The target is a cupin type-2 domain-containing protein from Alphaproteobacteria, possibly one domain of a longer chain.

Target sequence: MAEKPTEATGLFDTYFQLRADGAAIPMAVTPSFWAELGTEALPFAGWLVSSFDMQPGTTHWECHPKGDELVVVLSGGIEVEFEGRTLSVAAGQTGFIPRGLWHRIVTREPSRTLFLTAGEGTEHRG

The site combines a loop and helix running from target V29 to L37 with strand and loop residues around F52 and H124. Facing it is a helical minibinder of 91 residues, which carries all the substitutions.

Starting binder: MTVEEIVEEIRKLGLEGVKDKFEELEKFDEKDKQKAFALLVQLIEELLKDKKKYEKALKVGKYFYIFYGRKGQSSLQAMGIDMEEVEAVPN

Backbone model:
């Protein structure tokens, strides 16, 4: 049972899951967070709120077949590269990543990002 | 070869060959890549406990970050690893 926070939480040490009933459940970001998410050790449903200080570079291609994703850029800027188009997301903007579309993130300057990802089952390719 | 066996080979290697072992992981399905994720987290944490193995922890961490992207970054930072050090590791 997750405790509702009474103090502000650090963006990179606490993520949230947003359940269909309106619950916002905090989750500590441990070394094993991504290995445990969606298992008995860390049950998950709904939307995941996660955050990253992204350094210049390009991610592998990803696909979220079961849910849409939003990326909010808090500082810096990124490009979301799809297979036939590129979406630039500047600070103060939200990028929409439709379910089922392969994409990768191209970061050209240090960028602070917030992701809202619905569902589970992210796929990767090189 | 299984993902368990590949991660065990990474444990036994020196700094050379780590990249090639991560390239071997690319051929597995997502379920096996997720299993490898968990095993690699355990390996990196293990390496961090020994000062003599810190350089290897960073080398494995670099390819872990390249292979798993921002999920790998979250795990490394939660271990207390400075991502600038990881990014500075030679190929």

All structures and binding effects here are computed, not measured.

## Positions 37 and 75

Which way does predicted affinity move with F37M/S75I? Downward. Binder M37 keeps phenylalanine's contact with target W34 but loses A35. Binder I75 touches target P31 and W34 but cannot make serine's hydrogen bond to the P31 backbone. Either loss could matter, and the starting binder remains the working design.

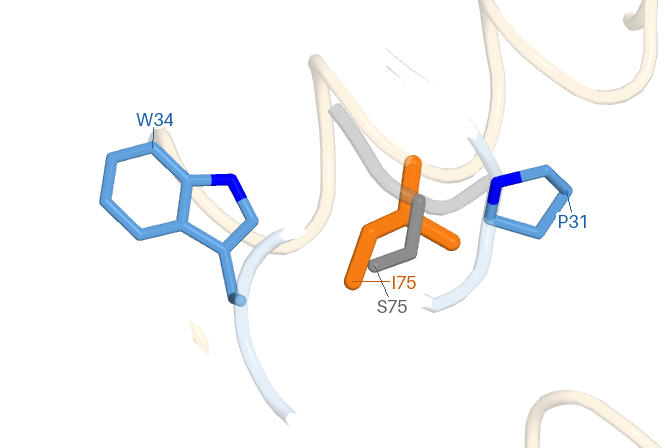
S75I beside target P31 and W34, with the old side chain gray, the new one orange and target residues blue. Throughout, dashed lines are the polar contacts of just the one model drawn; the description keeps to bonds found in a majority of the models.

## Positions 38 and 70

Is A38G/R70Y bad news for binding? No, the prediction is good news. Binder R70 lay against target F52 and F115, forming salt bridges with E62 and E69; tyrosine instead meets F52, M54 and T59, a patch that plausibly suits a ring. Binder G38, like alanine, only grazes target A35, but nearby binder Q34 gains backbone hydrogen bonds to target A35 and L37, perhaps given more room. Binder E87 slips off target Q55. Both substitutions enter the working design.

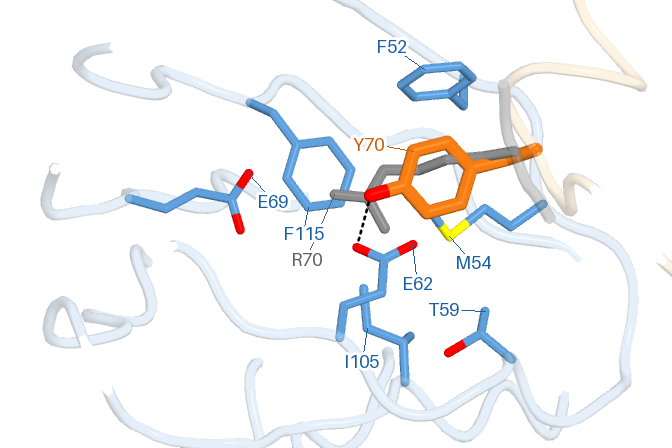
R70Y with target F52, M54, T59, E62, E69 and F115.

## Positions 30, 38 and 73

Is E30N/G38R/Q73E a stronger binder? No, it is predicted to be far weaker. Binder N30 keeps the bond to target H124's backbone but loses its side chain and E123. Binder R38 engages target A35, while binder Q34 loses its packing there and its bond to target L37. Binder E73 lacks glutamine's bond to the target D53 backbone.

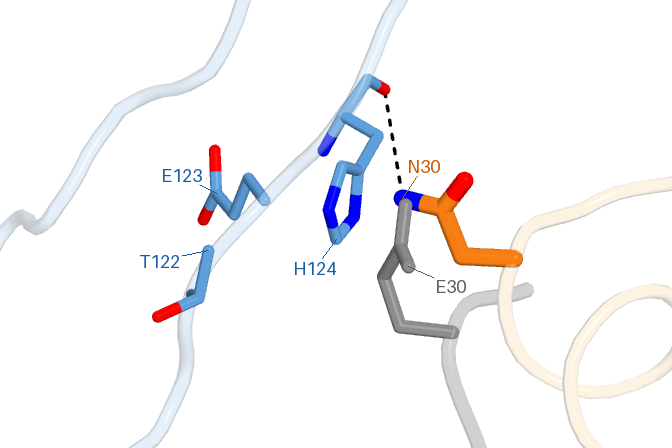
E30N with target T122, E123 and H124.

## Positions 67, 71 and 78

Would F67M/K71H/A78K hurt the binder's grip? No, predicted binding holds steady. Binder K78 adds target V29, a bond to the F12 backbone and a salt bridge with D13. Binder H71 adds target F52, while M67 still just brushes target H60. Losing binder S74's bond to target W34 and binder E45's contact with target P31 may offset these gains. The working design is unchanged.

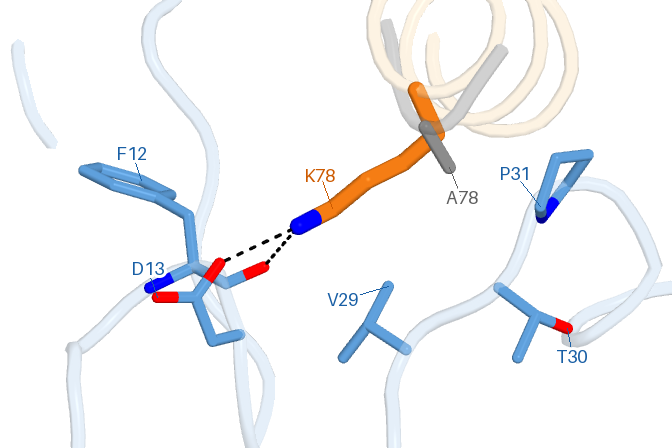
A78K with target F12, D13, V29, T30 and P31.

## Positions 37 and 73

Suppose someone swapped in F37L/Q73E: would that be an upgrade? No, a predicted downgrade. Binder L37 still rests on target W34 and A35, but E73 again loses the bond to target D53's backbone. Glutamate cannot donate a hydrogen bond and brings negative charge near an aspartate, making it the likelier cause.

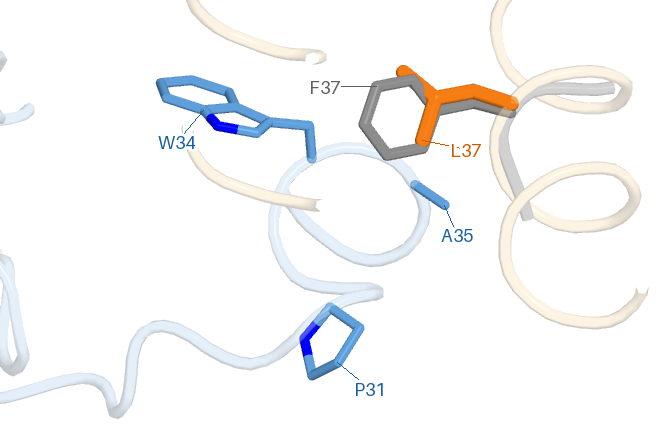
F37L with target P31, W34 and A35.

## Positions 30 and 71

Where does E30D/K71L take predicted affinity? Downward. The shorter binder D30 holds target H124's backbone but loses its side chain and E123. Binder L71 adds target F52 to W34. Backbone bonds from binder Q34 to target L37 and binder I66 to target H60 also vanish, so the cost may be spread out.

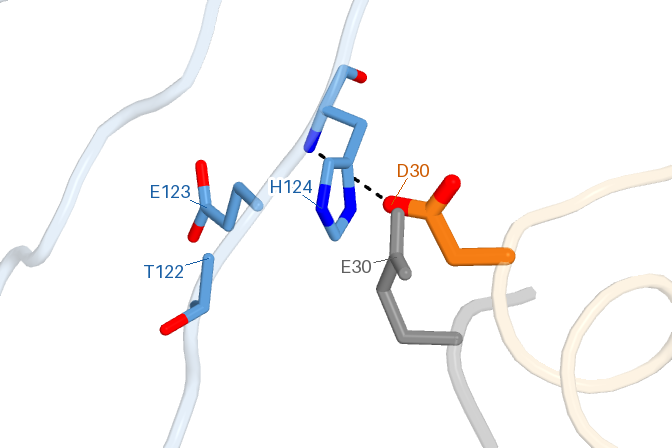
E30D with target T122, E123 and H124.

## Positions 45 and 73

Is E45N/Q73A bad news for binding? Neither good nor bad, as modelled. Binder N45 scarcely reaches target P31, and A73 gives up the bond to target D53, while binder S74 picks up target F52. That bond looks dispensable, suggesting that glutamate's charge was the earlier problem. The working design stays.

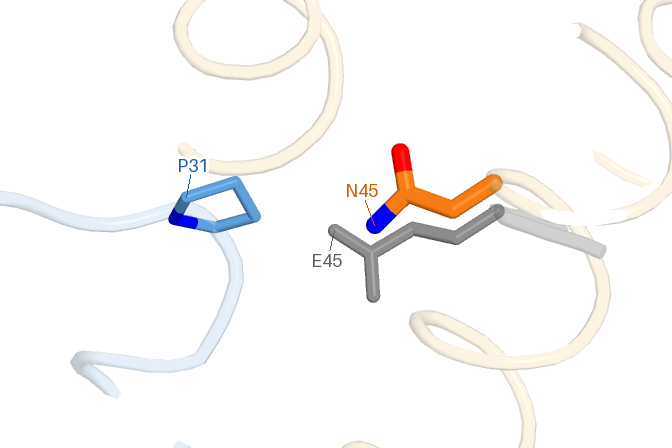
E45N beside target P31.

## Positions 37 and 75 again

Does F37I/S75Y make a stronger binder? No, a far weaker one in the prediction, with no reliable placement on the target. Binder S75 sat against target P31, where tyrosine may not fit, but the loss of binder F37 from target W34 and A35 could contribute.

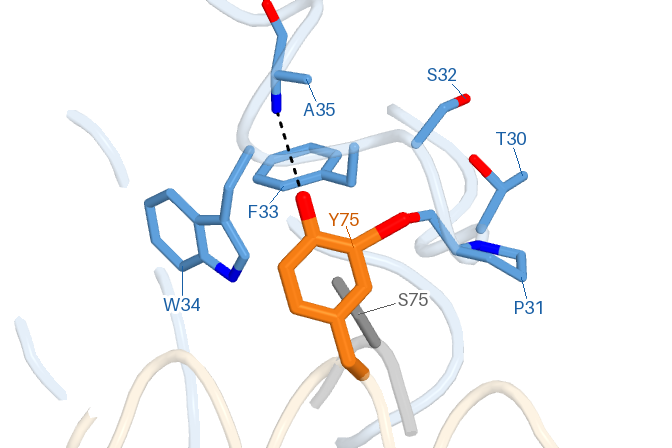
S75Y with target T30 through A35.

## Positions 37, 45 and 71

Would F37L/E45Q/K71L loosen the grip? No, binding is expected to hold. Binder L37 keeps target W34 and A35, Q45 keeps target P31, and L71 keeps target W34. Both leucines seem tolerated, pointing toward Q73E and E30D in the earlier mutants containing them. Nothing is carried forward.

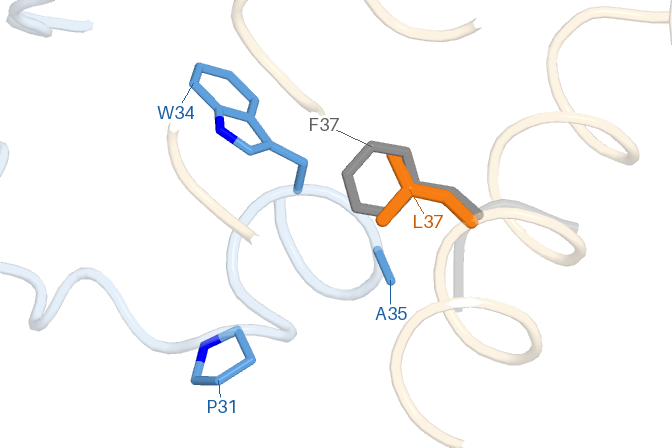
F37L beside target P31, W34 and A35.

## Positions 41 and 87

Would swapping in V41L/E87L be an upgrade? No, a large predicted downgrade. Binder L87 gains packing against target Q55, but L41 only skims target P31, where valine sat firmly. Binder E30 loses target E123, and binder Q34 loses its A35 packing and L37 bond on the target. Leucine's shape may displace the helix carrying Q34 and L41.

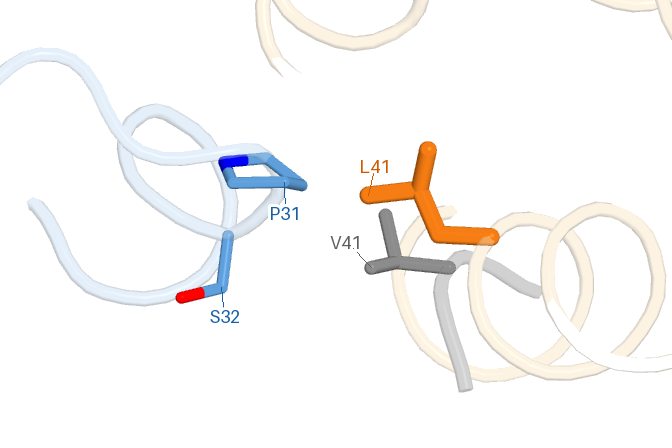
V41L with target P31 and S32.

## Positions 30, 41 and 78

Which way does E30A/V41I/A78L move predicted affinity? It stays about put. Binder I41, branched near the backbone like valine, keeps target P31, and binder L78 adds target V29. Binder A30 abandons target E123 and H124, so those contacts appear optional or compensated, and their loss alone does not explain the E30D mutant. The working design stands.

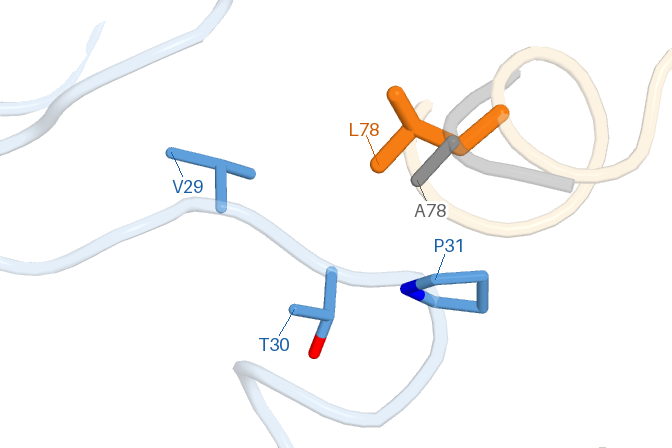
A78L with target V29, T30 and P31.

## Positions 37, 38 and 75

Is F37L/G38P/S75D bad news for binding? Yes, very bad in the prediction, which yields no trustworthy complex. Binder L37 was tolerated before, leaving two suspects: proline may distort the binder's helix, and aspartate puts charge where serine bonded to target P31's backbone.

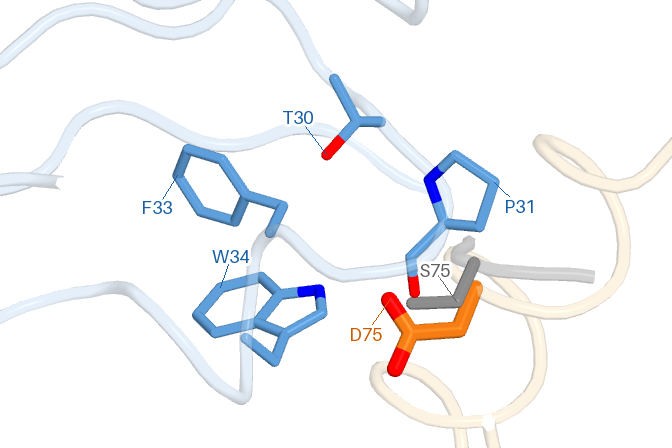
S75D with target T30, P31, F33 and W34.

## Positions 38, 70 and 82

Is G38F/Y70R/D82S a stronger binder? No, it is computed to be weaker. Binder R70 regains its salt bridges with target E62 and E69 but surrenders M54 and T59. Binder F38 meets target S32 and A35, while binder Q34 loses backbone bonds to target W34 and L37. Binder position 82 stays out of contact. This supports G38 with Y70, without separating their contributions.

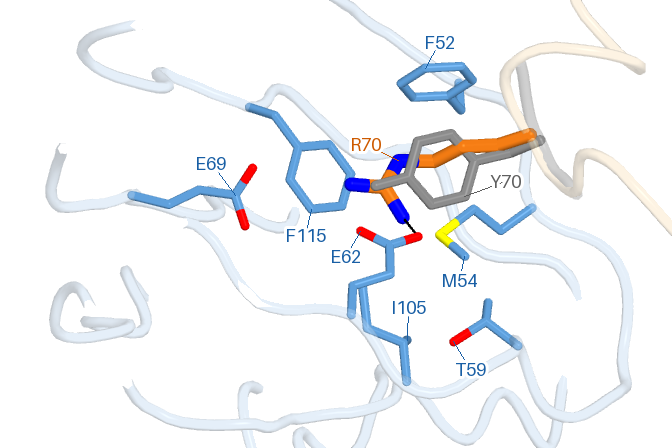
Y70R with target F52, M54, T59, E62, E69 and F115.

## Positions 40, 61 and 77

Would L40I/G61A/Q77R hurt the grip? No, it is predicted to improve it. Binder Q77 had no lasting target contact, whereas the long, positive arginine lies against target F12 and forms a salt bridge with D13. That is the likeliest benefit, although binder I40 and A61, neither in steady contact, could help the fold. All three join the working design.

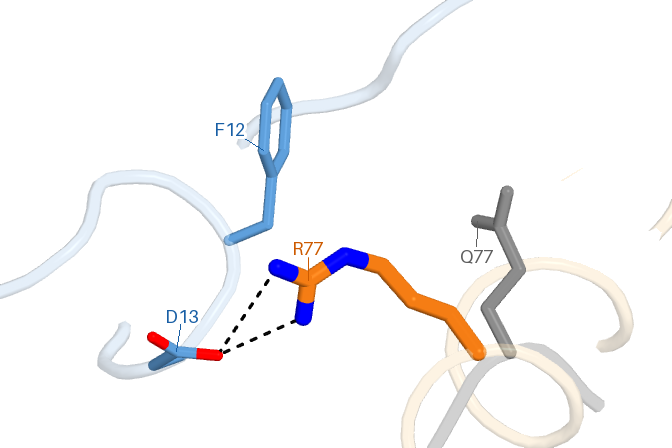
Q77R with target F12 and D13.

## Positions 70 and 74

Suppose we swap in Y70F/S74L: is that an upgrade? No, a modelled downgrade. Binder F70 keeps target F52, M54 and T59 but lacks the bond tyrosine now makes to the Q55 backbone. Binder L74 trades serine's bond to target W34 for packing against Y15, V29 and W34, and binder Q73 lets go of target D53. The added hydrophobic contact apparently cannot replace the hydroxyls.

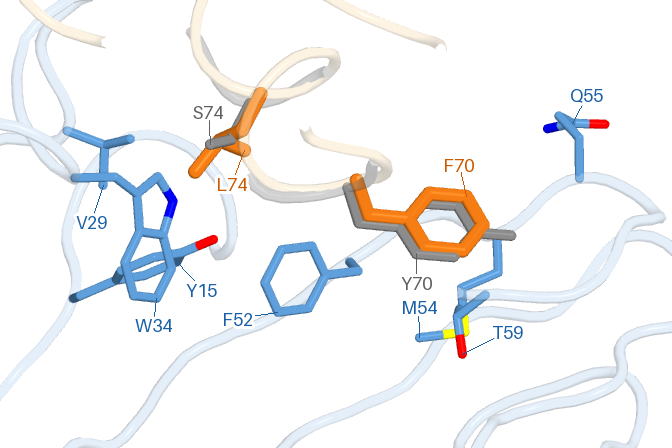
Y70F/S74L with target Y15, V29, W34, F52, M54, Q55 and T59.

## Positions 37 and 78

Where does predicted affinity go with F37Q/A78G? Sharply downward. Polar binder Q37 hardly reaches target W34 and A35. Binder G78 loses target T30 and most contact with P31, which binder E45 also leaves. Both substitutions remove nonpolar surface, and glycine may also loosen its helix.

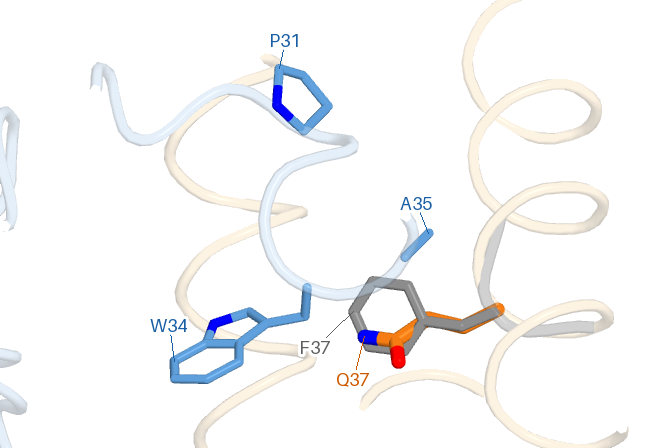
F37Q with target P31, W34 and A35.

## What the target wants

The best design carries A38G/L40I/G61A/R70Y/Q77R. Its interface is confidently modelled, and it is predicted to bind far better than the start.

Final binder: MTVEEIVEEIRKLGLEGVKDKFEELEKFDEKDKQKAFGLIVQLIEELLKDKKKYEKALKVAKYFYIFYGYKGQSSLRAMGIDMEEVEAVPN

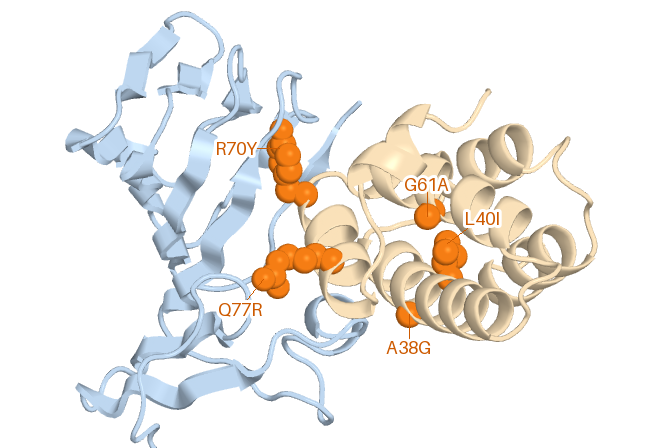
The final complex, with the target pale blue, the binder pale orange and changed side chains as orange spheres.

Since substitutions always came in groups, individual preferences are inferences. The predictions favor close packing around target P31 and W34: phenylalanine or leucine at binder 37, valine or isoleucine at 41, alanine or something longer at 78, and small, hydrogen-bonding serines at 74 and 75. They also favor binder Y70 against target F52, M54 and T59, binder R77 beside target F12 and D13, and glycine at binder 38, alongside Q34's bonds to the target backbone.

Binder positions 45 and 71 look permissive, and 30 tolerates alanine, though aspartate and asparagine appear only in poorer mutants. The predictions argue against glutamate at binder 73, bulk or proline at 38, leucine at 41, glutamine at 37, glycine at 78, and bulk or charge at 75.